The nanobody covered a patch of β-sheet on its target, an ABM domain-containing protein, together with the end of a helix and nearby loops. This surface mixed hydrophobic side chains with lysine and arginine. All structures and outcomes described here were computed, and none was measured in an experiment.

Target sequence: MNSVVLPLVVDVYAKPDKIEHVKQVLFDLIEPARKSEGCMKYRLYENVVDAAHFTIVTQWASEDAYEDHLQSDCVKKATELLKDDFSKPADVKKYKHVHLDRGSNKKTKNSSTFCIIL

Starting nanobody: QVQLVESGGGLVQAGGSLRLSCAASGFDFSDDPMAWYRQAPGKEREWVAAISAYGDQTRYADSVKGRFTISRDNAKNTVYLQMNSLKPEDTAVYYCNVDLFDEYFELSDYWGQGTQVTVSA

Residues are numbered sequentially along each chain, not by an antibody scheme. Every substitution was made in the binder, and each round was built on and compared with the running best, initially the starting nanobody.

Round 1 made P33I in CDR1, where the proline lay against target M40, K41 and Q59. The variant was predicted to bind much more weakly and could not be placed reliably on the target. Proline's compact ring may both fit this spot and hold the loop in shape.

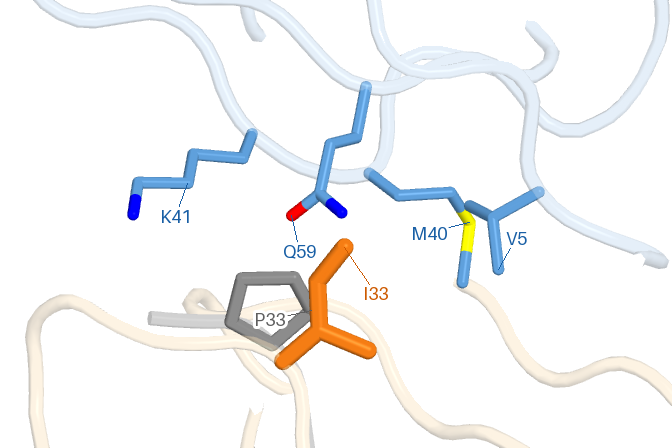
P33I beside target M40, K41 and Q59, with the old side chain in gray, the new one in orange and target residues in blue. The close-ups each come from a single predicted structure, whose polar contacts are dashed; only those that persist from model to model count as bonds in the text.

Round 2 combined D31N, Y54G and Y110F. In CDR1, D31 formed a salt bridge with target R43. In CDR2, Y54 rested on target R34 and K41 and hydrogen-bonded to R34 and the Y42 backbone, while Y110 in CDR3 had no lasting contact. Predicted binding was weaker. N31 held target R43 through a hydrogen bond instead, and neither G54 nor F110 engaged the target. Losing either the charge pair or the ring at position 54 could account for the result.

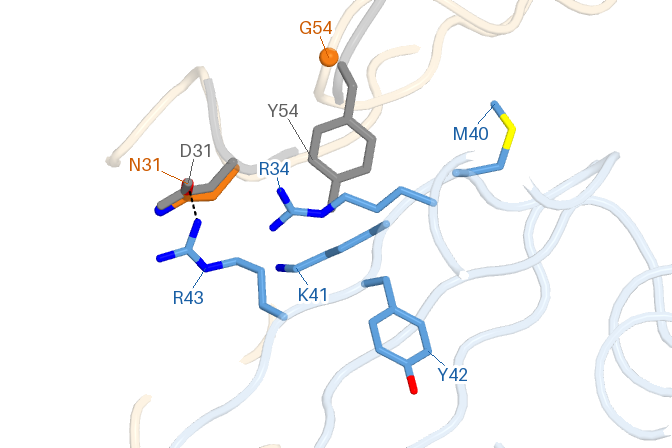
Y54G and D31N with target R34, K41, Y42 and R43.

Round 3 tested R59Y in CDR2, where the arginine touched target A61. The variant was predicted to bind about as tightly as the running best and was not kept. The pose shifted, with Y59 lying on target M40 and A61 and hydrogen-bonding to the G38 backbone. The position apparently tolerated another large polar side chain.

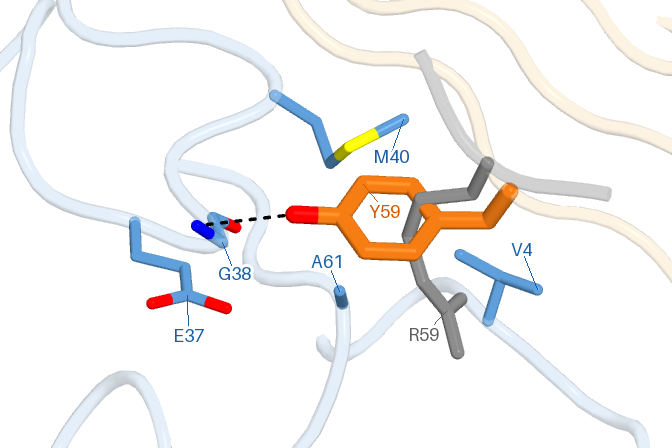
R59Y with target G38, M40 and A61.

Round 4 introduced D31M, D32R and L107I. The two CDR1 aspartates paired with target R43 and K41, respectively, and L107 in CDR3 sat against target P7 and H97. Much weaker binding was predicted, and no dependable pose emerged. Removing two negative charges and adding a positive one beside basic target residues was a plausible cause, although L107I could have contributed.

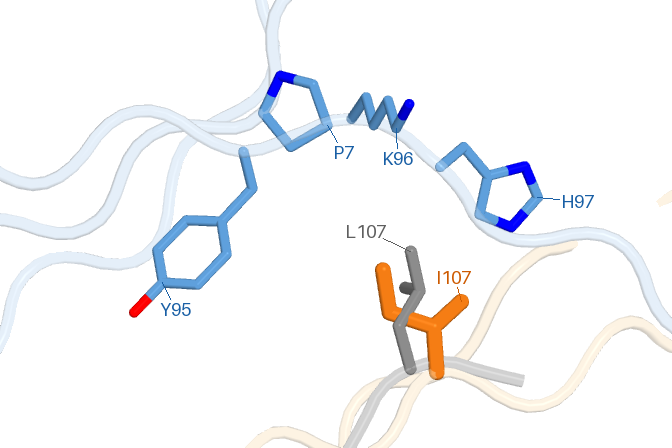
L107I with target P7, Y95 and H97.

Round 5 brought together D32N, A50I and F101Y. D32 formed the salt bridge with target K41, A50 in CDR2 only grazed target V4 and M40, and F101 in CDR3 lay on target P7, V9 and V57. This design was predicted to bind much more tightly and became the running best, carrying all three substitutions forward.

Y101 kept the ring's hydrophobic contacts, added target K41 and Q59, and hydrogen-bonded to the target backbone at L8 and T58. I50 settled against target V4 and M40. N32 made only glancing contact, but binder D31 took over the salt bridge to target K41 and gained a backbone hydrogen bond with it. A hydroxyl that found backbone partners and a larger side chain that filled a hydrophobic gap probably helped, but no substitution was tested alone.

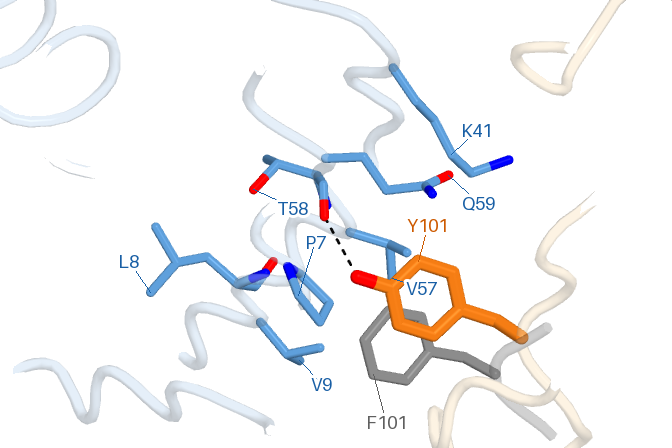
F101Y with target P7, L8, V9, K41, V57, T58 and Q59.

Round 6 made Y54K, F105L and D109G. Y54 engaged target R34, K41 and Y42. In CDR3, F105 covered target V9, Y45, T55 and V57, and D109 brushed target H97 and H99. The variant was predicted to bind much more weakly. With no reliable pose, contacts could not explain the loss, though two aromatic rings had been removed from the interface.

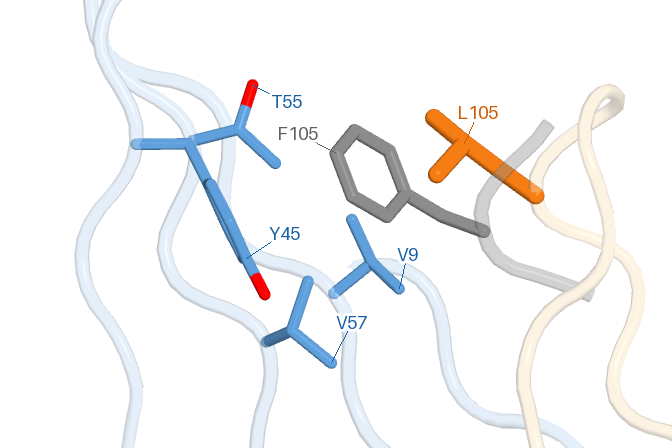
F105L with target V9, Y45, T55 and V57.

Round 7 combined S52L, Y104D and F105Y. S52 in CDR2 touched target M40, Y104 in CDR3 had no stable partner, and F105 lay on the sheet around target V9 and V57. Predicted binding fell sharply, and the binder's placement was uncertain. Leucine may have crowded target M40, or the new hydroxyl may have suited the largely nonpolar patch poorly, but the effects were not separated.

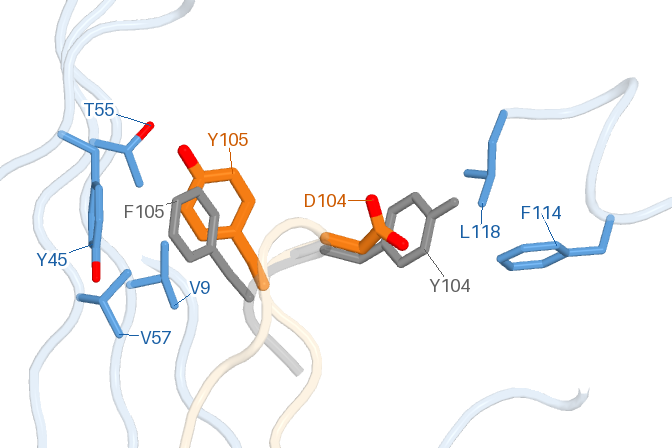
F105Y and Y104D with target V9, Y45, T55, V57, F114 and L118.

Round 8 tested Y54R, D99F and Y101S. Y54 lay against target R34 and K41, D99 in CDR3 hydrogen-bonded to target S3 and touched H97, and Y101 spanned the target strands bearing V9, K41 and V57. The design was predicted to bind much more weakly. In a shifted pose, R54 formed a salt bridge with target E31 and F99 met target P7, H97 and Q59. However, S101 scarcely reached the sheet, and binder D31 lost its bonds to target K41. The new contacts apparently could not replace those of the two tyrosines.

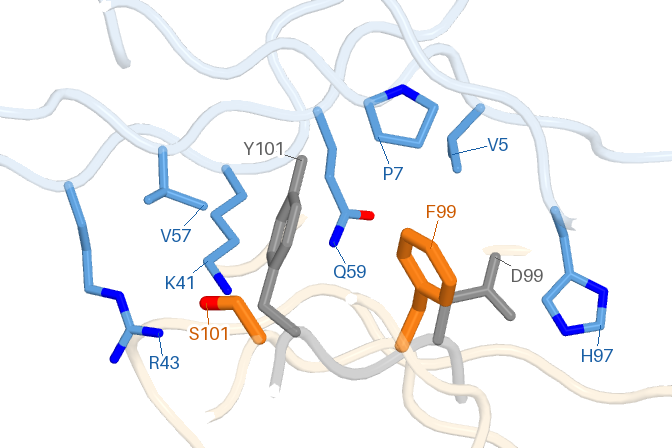
Y101S and D99F with target P7, K41, V57, Q59 and H97.

Round 9 made Y54K alone, replacing the tyrosine that rested on target R34 and K41 and bonded to the Y42 backbone. Binding was predicted to be much weaker, with no trustworthy pose. Lysine lacks the flat ring, and its charge was probably unwelcome beside two basic residues.

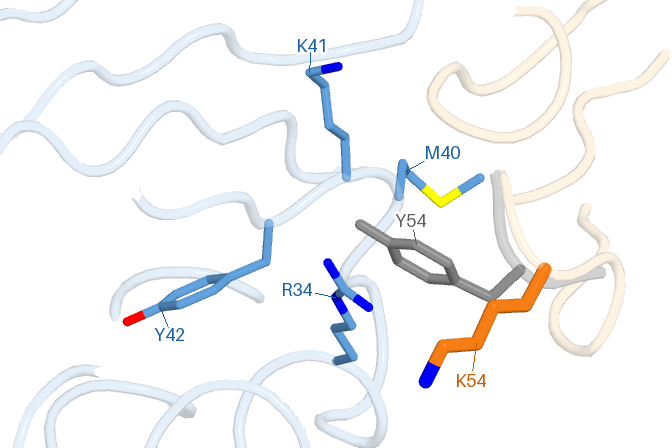
Y54K, laid onto the earlier design's pose, with target R34, K41 and Y42.

Round 10 placed the opposite charge at that site with Y54D, again replacing the ring beside target R34 and K41. This variant was also predicted to bind much more weakly. D54 made no persistent contact despite its basic neighbours, suggesting that the site depended on tyrosine's reach and shape more than on charge.

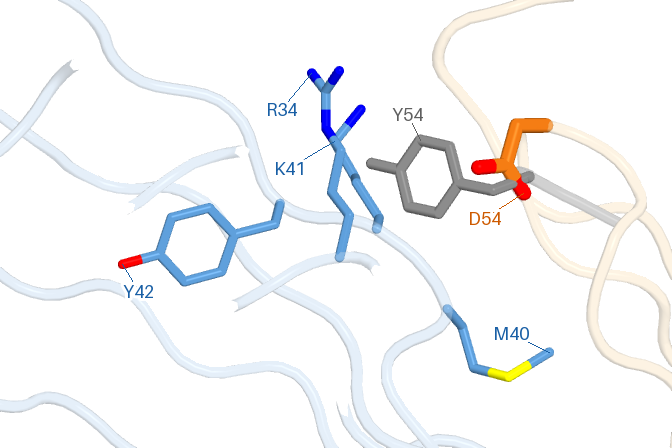
Y54D with target R34, M40, K41 and Y42.

Round 11 introduced P33T, Y101L and D109Y. P33 touched target M40, K41 and Q59, Y101 lay across the sheet with its hydrogen bonds to the target backbone, and D109 skimmed target H97 and H99. The prediction was for much weaker binding. T33 hydrogen-bonded to target Q59 and the M40 backbone, and Y109 reached target S3 and H97, but L101 retained only target V57. Binder D31 also lost target K41, and binder F105 lost target Y45. As in round 8, removing Y101 coincided with losses elsewhere, so it may have steadied the wider interface.

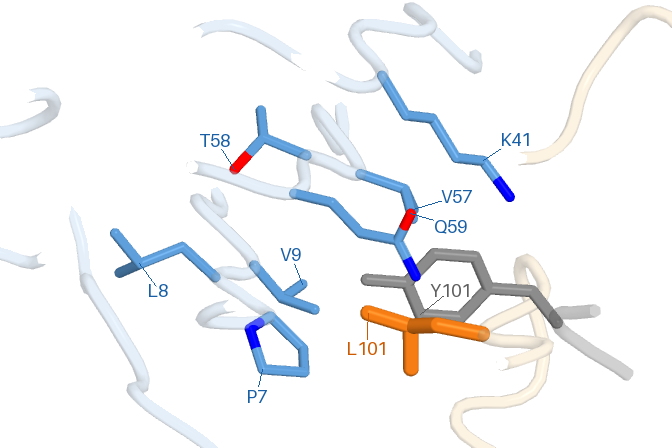
Y101L with target L8, V9, K41, V57 and T58.

Round 12 tested R59S. In the running best, R59 formed a salt bridge with target E37 and touched A61. The variant was predicted to bind more weakly. S59 held no contact, although binder Q57 gained a hydrogen bond to the target K35 backbone. Since tyrosine had been tolerated here in the starting design, serine's short reach may have mattered as much as the lost charge.

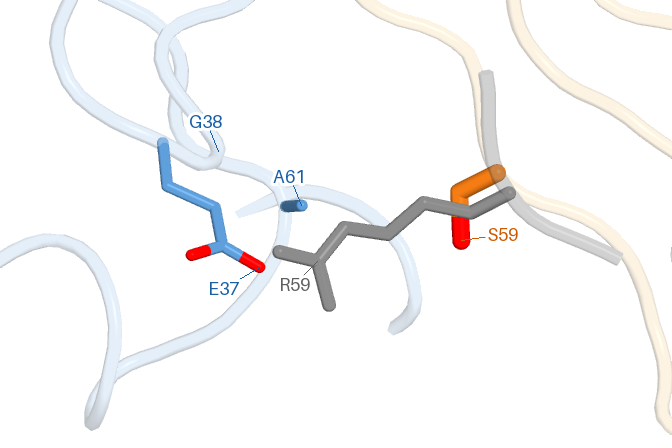
R59S with target E37, G38 and A61.

Round 13 combined D31T, F105W and L107N. D31 paired with target K41 and R43, F105 covered the patch around target V9 and Y45, and L107 lay on target P7 and H97. Much weaker binding was predicted, and the complex could not be modelled with confidence. Lost salt bridges, an oversized ring and a polar group in place of leucine were all possible causes.

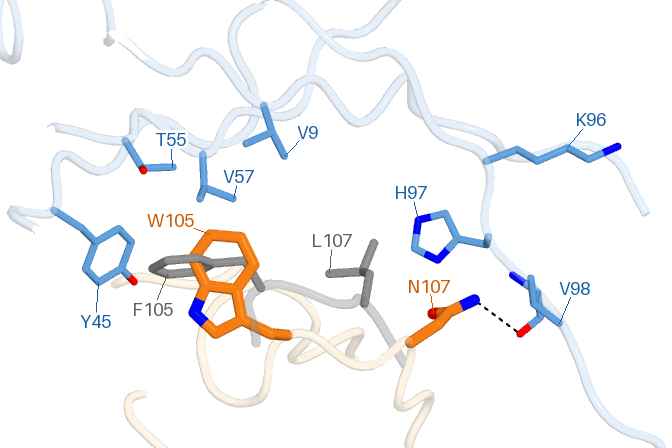
L107N and F105W with target V9, Y45, T55, V57 and H97.

Round 14 made the single substitution F105I, at the ring covering target V9, Y45, T55 and V57. The design was predicted to bind much more weakly. I105 only brushed target V9 and Y95, while binder Y101 lost its hydrogen bond to target L8 and its contact with K41. Hydrophobicity alone seemed insufficient, probably because a short, branched side chain could not span the patch.

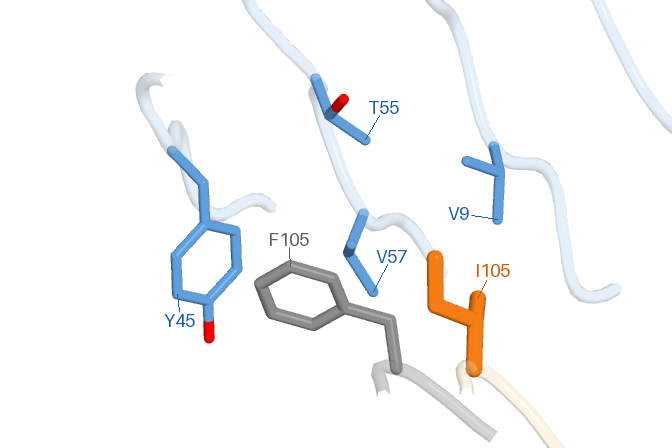
F105I with target V9, Y45, T55 and V57.

Round 15 tested G55I in CDR2, where the glycine had no lasting contact with the target. The variant was predicted to bind more tightly and became the running best. I55 lay against K35 in the target helix, probably using the nonpolar stem of the lysine. Binder D31 gained a salt bridge with target R34, and binder Y54 gained packing against target Y42 while losing its hydrogen bond to R34. Binder P33 and Y101 lost contact with target K41 and P7, respectively. The additions apparently outweighed these losses.

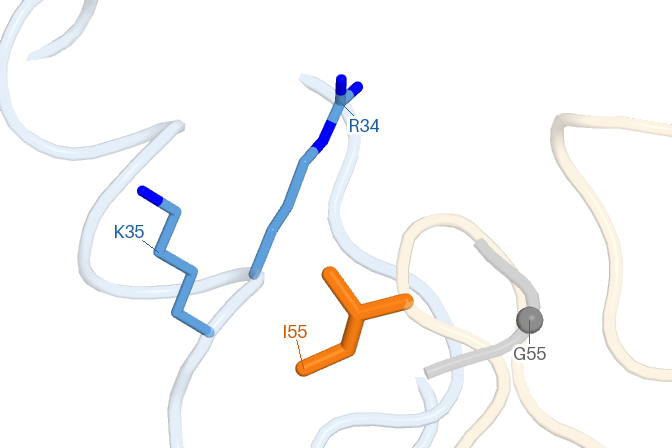
G55I with target R34 and K35.

Round 16 introduced N32K, S52Y and Y54D. N32 now hydrogen-bonded to target K41, S52 touched target M40, and Y54 lay on target R34, K41 and Y42. Predicted binding was much weaker, and no reliable pose was found. Given round 10, Y54D may have been enough, though a lysine facing target K41 and a bulky ring at target M40 could have added to the loss.

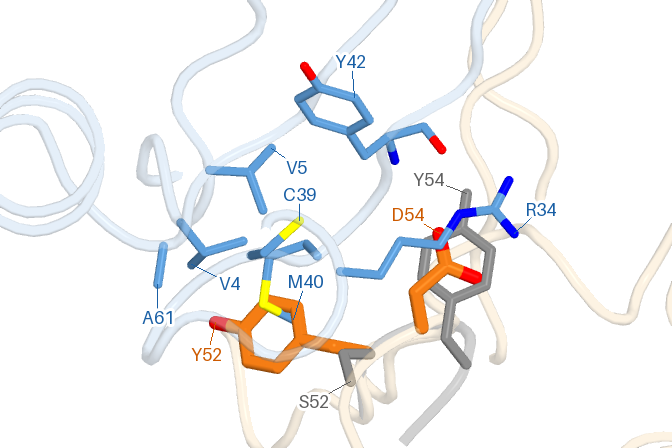
Y54D and S52Y, laid onto the earlier design's pose, with target R34, M40 and Y42.

Round 17 made S52N, Y54N and Y101R. S52 adjoined target M40, Y54 met target R34, K41 and Y42, and Y101 contacted target V9, K41, V57, Q59 and the T58 backbone. The design was predicted to bind much more weakly, with its position on the target unresolved. Loss of both tyrosines was a likely reason, perhaps compounded by repulsion between R101 and target K41.

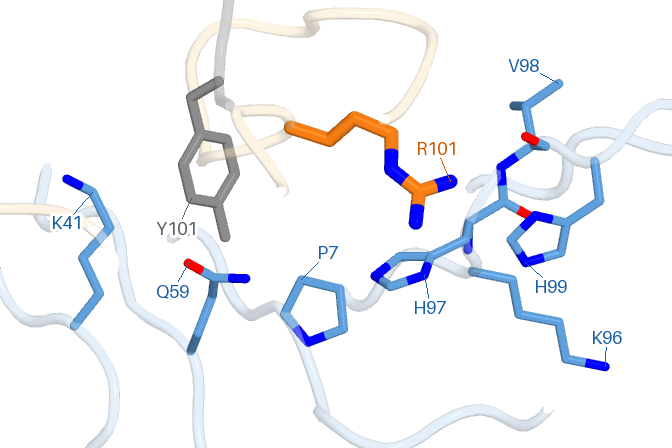
Y101R, laid onto the earlier design's pose, with target P7, K41, Q59 and H97.

The best design overall came from round 15 and carried D32N, A50I, G55I and F101Y. It was predicted to bind much more tightly than the starting nanobody, and its interface was modelled with confidence.

Final nanobody: QVQLVESGGGLVQAGGSLRLSCAASGFDFSDNPMAWYRQAPGKEREWVAIISAYIDQTRYADSVKGRFTISRDNAKNTVYLQMNSLKPEDTAVYYCNVDLYDEYFELSDYWGQGTQVTVSA

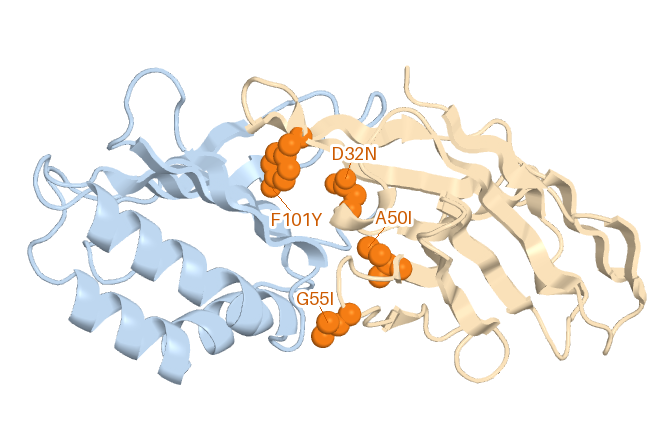
The whole final complex, with the target in pale blue, the binder in pale orange and the side chains that differ from the start as orange spheres.

Overall, the predictions favored a binder with aromatic side chains at positions 54, 101 and 105. Y54 lay against target R34, K41 and Y42, and F105 covered target V9, Y45, T55 and V57, with single substitutions supporting the importance of both. Y101 combined packing on the sheet with hydrogen bonding to the target backbone, although it was only ever changed alongside other residues.

Around these rings, the predictions favored an acidic D31 facing target R34, K41 and R43, and compact P33 and S52 with hydrophobic I50 around target M40. At the edge, they favored a hydrophobic I55 against target K35 and a long side chain at binder position 59 reaching target A61. They argued against charged or small residues at binder position 54, isoleucine at 33 or 105, and serine at 59. Less directly, from combined substitutions, they also argued against enlarging S52, removing the charge of D31 or giving up the ring of Y101.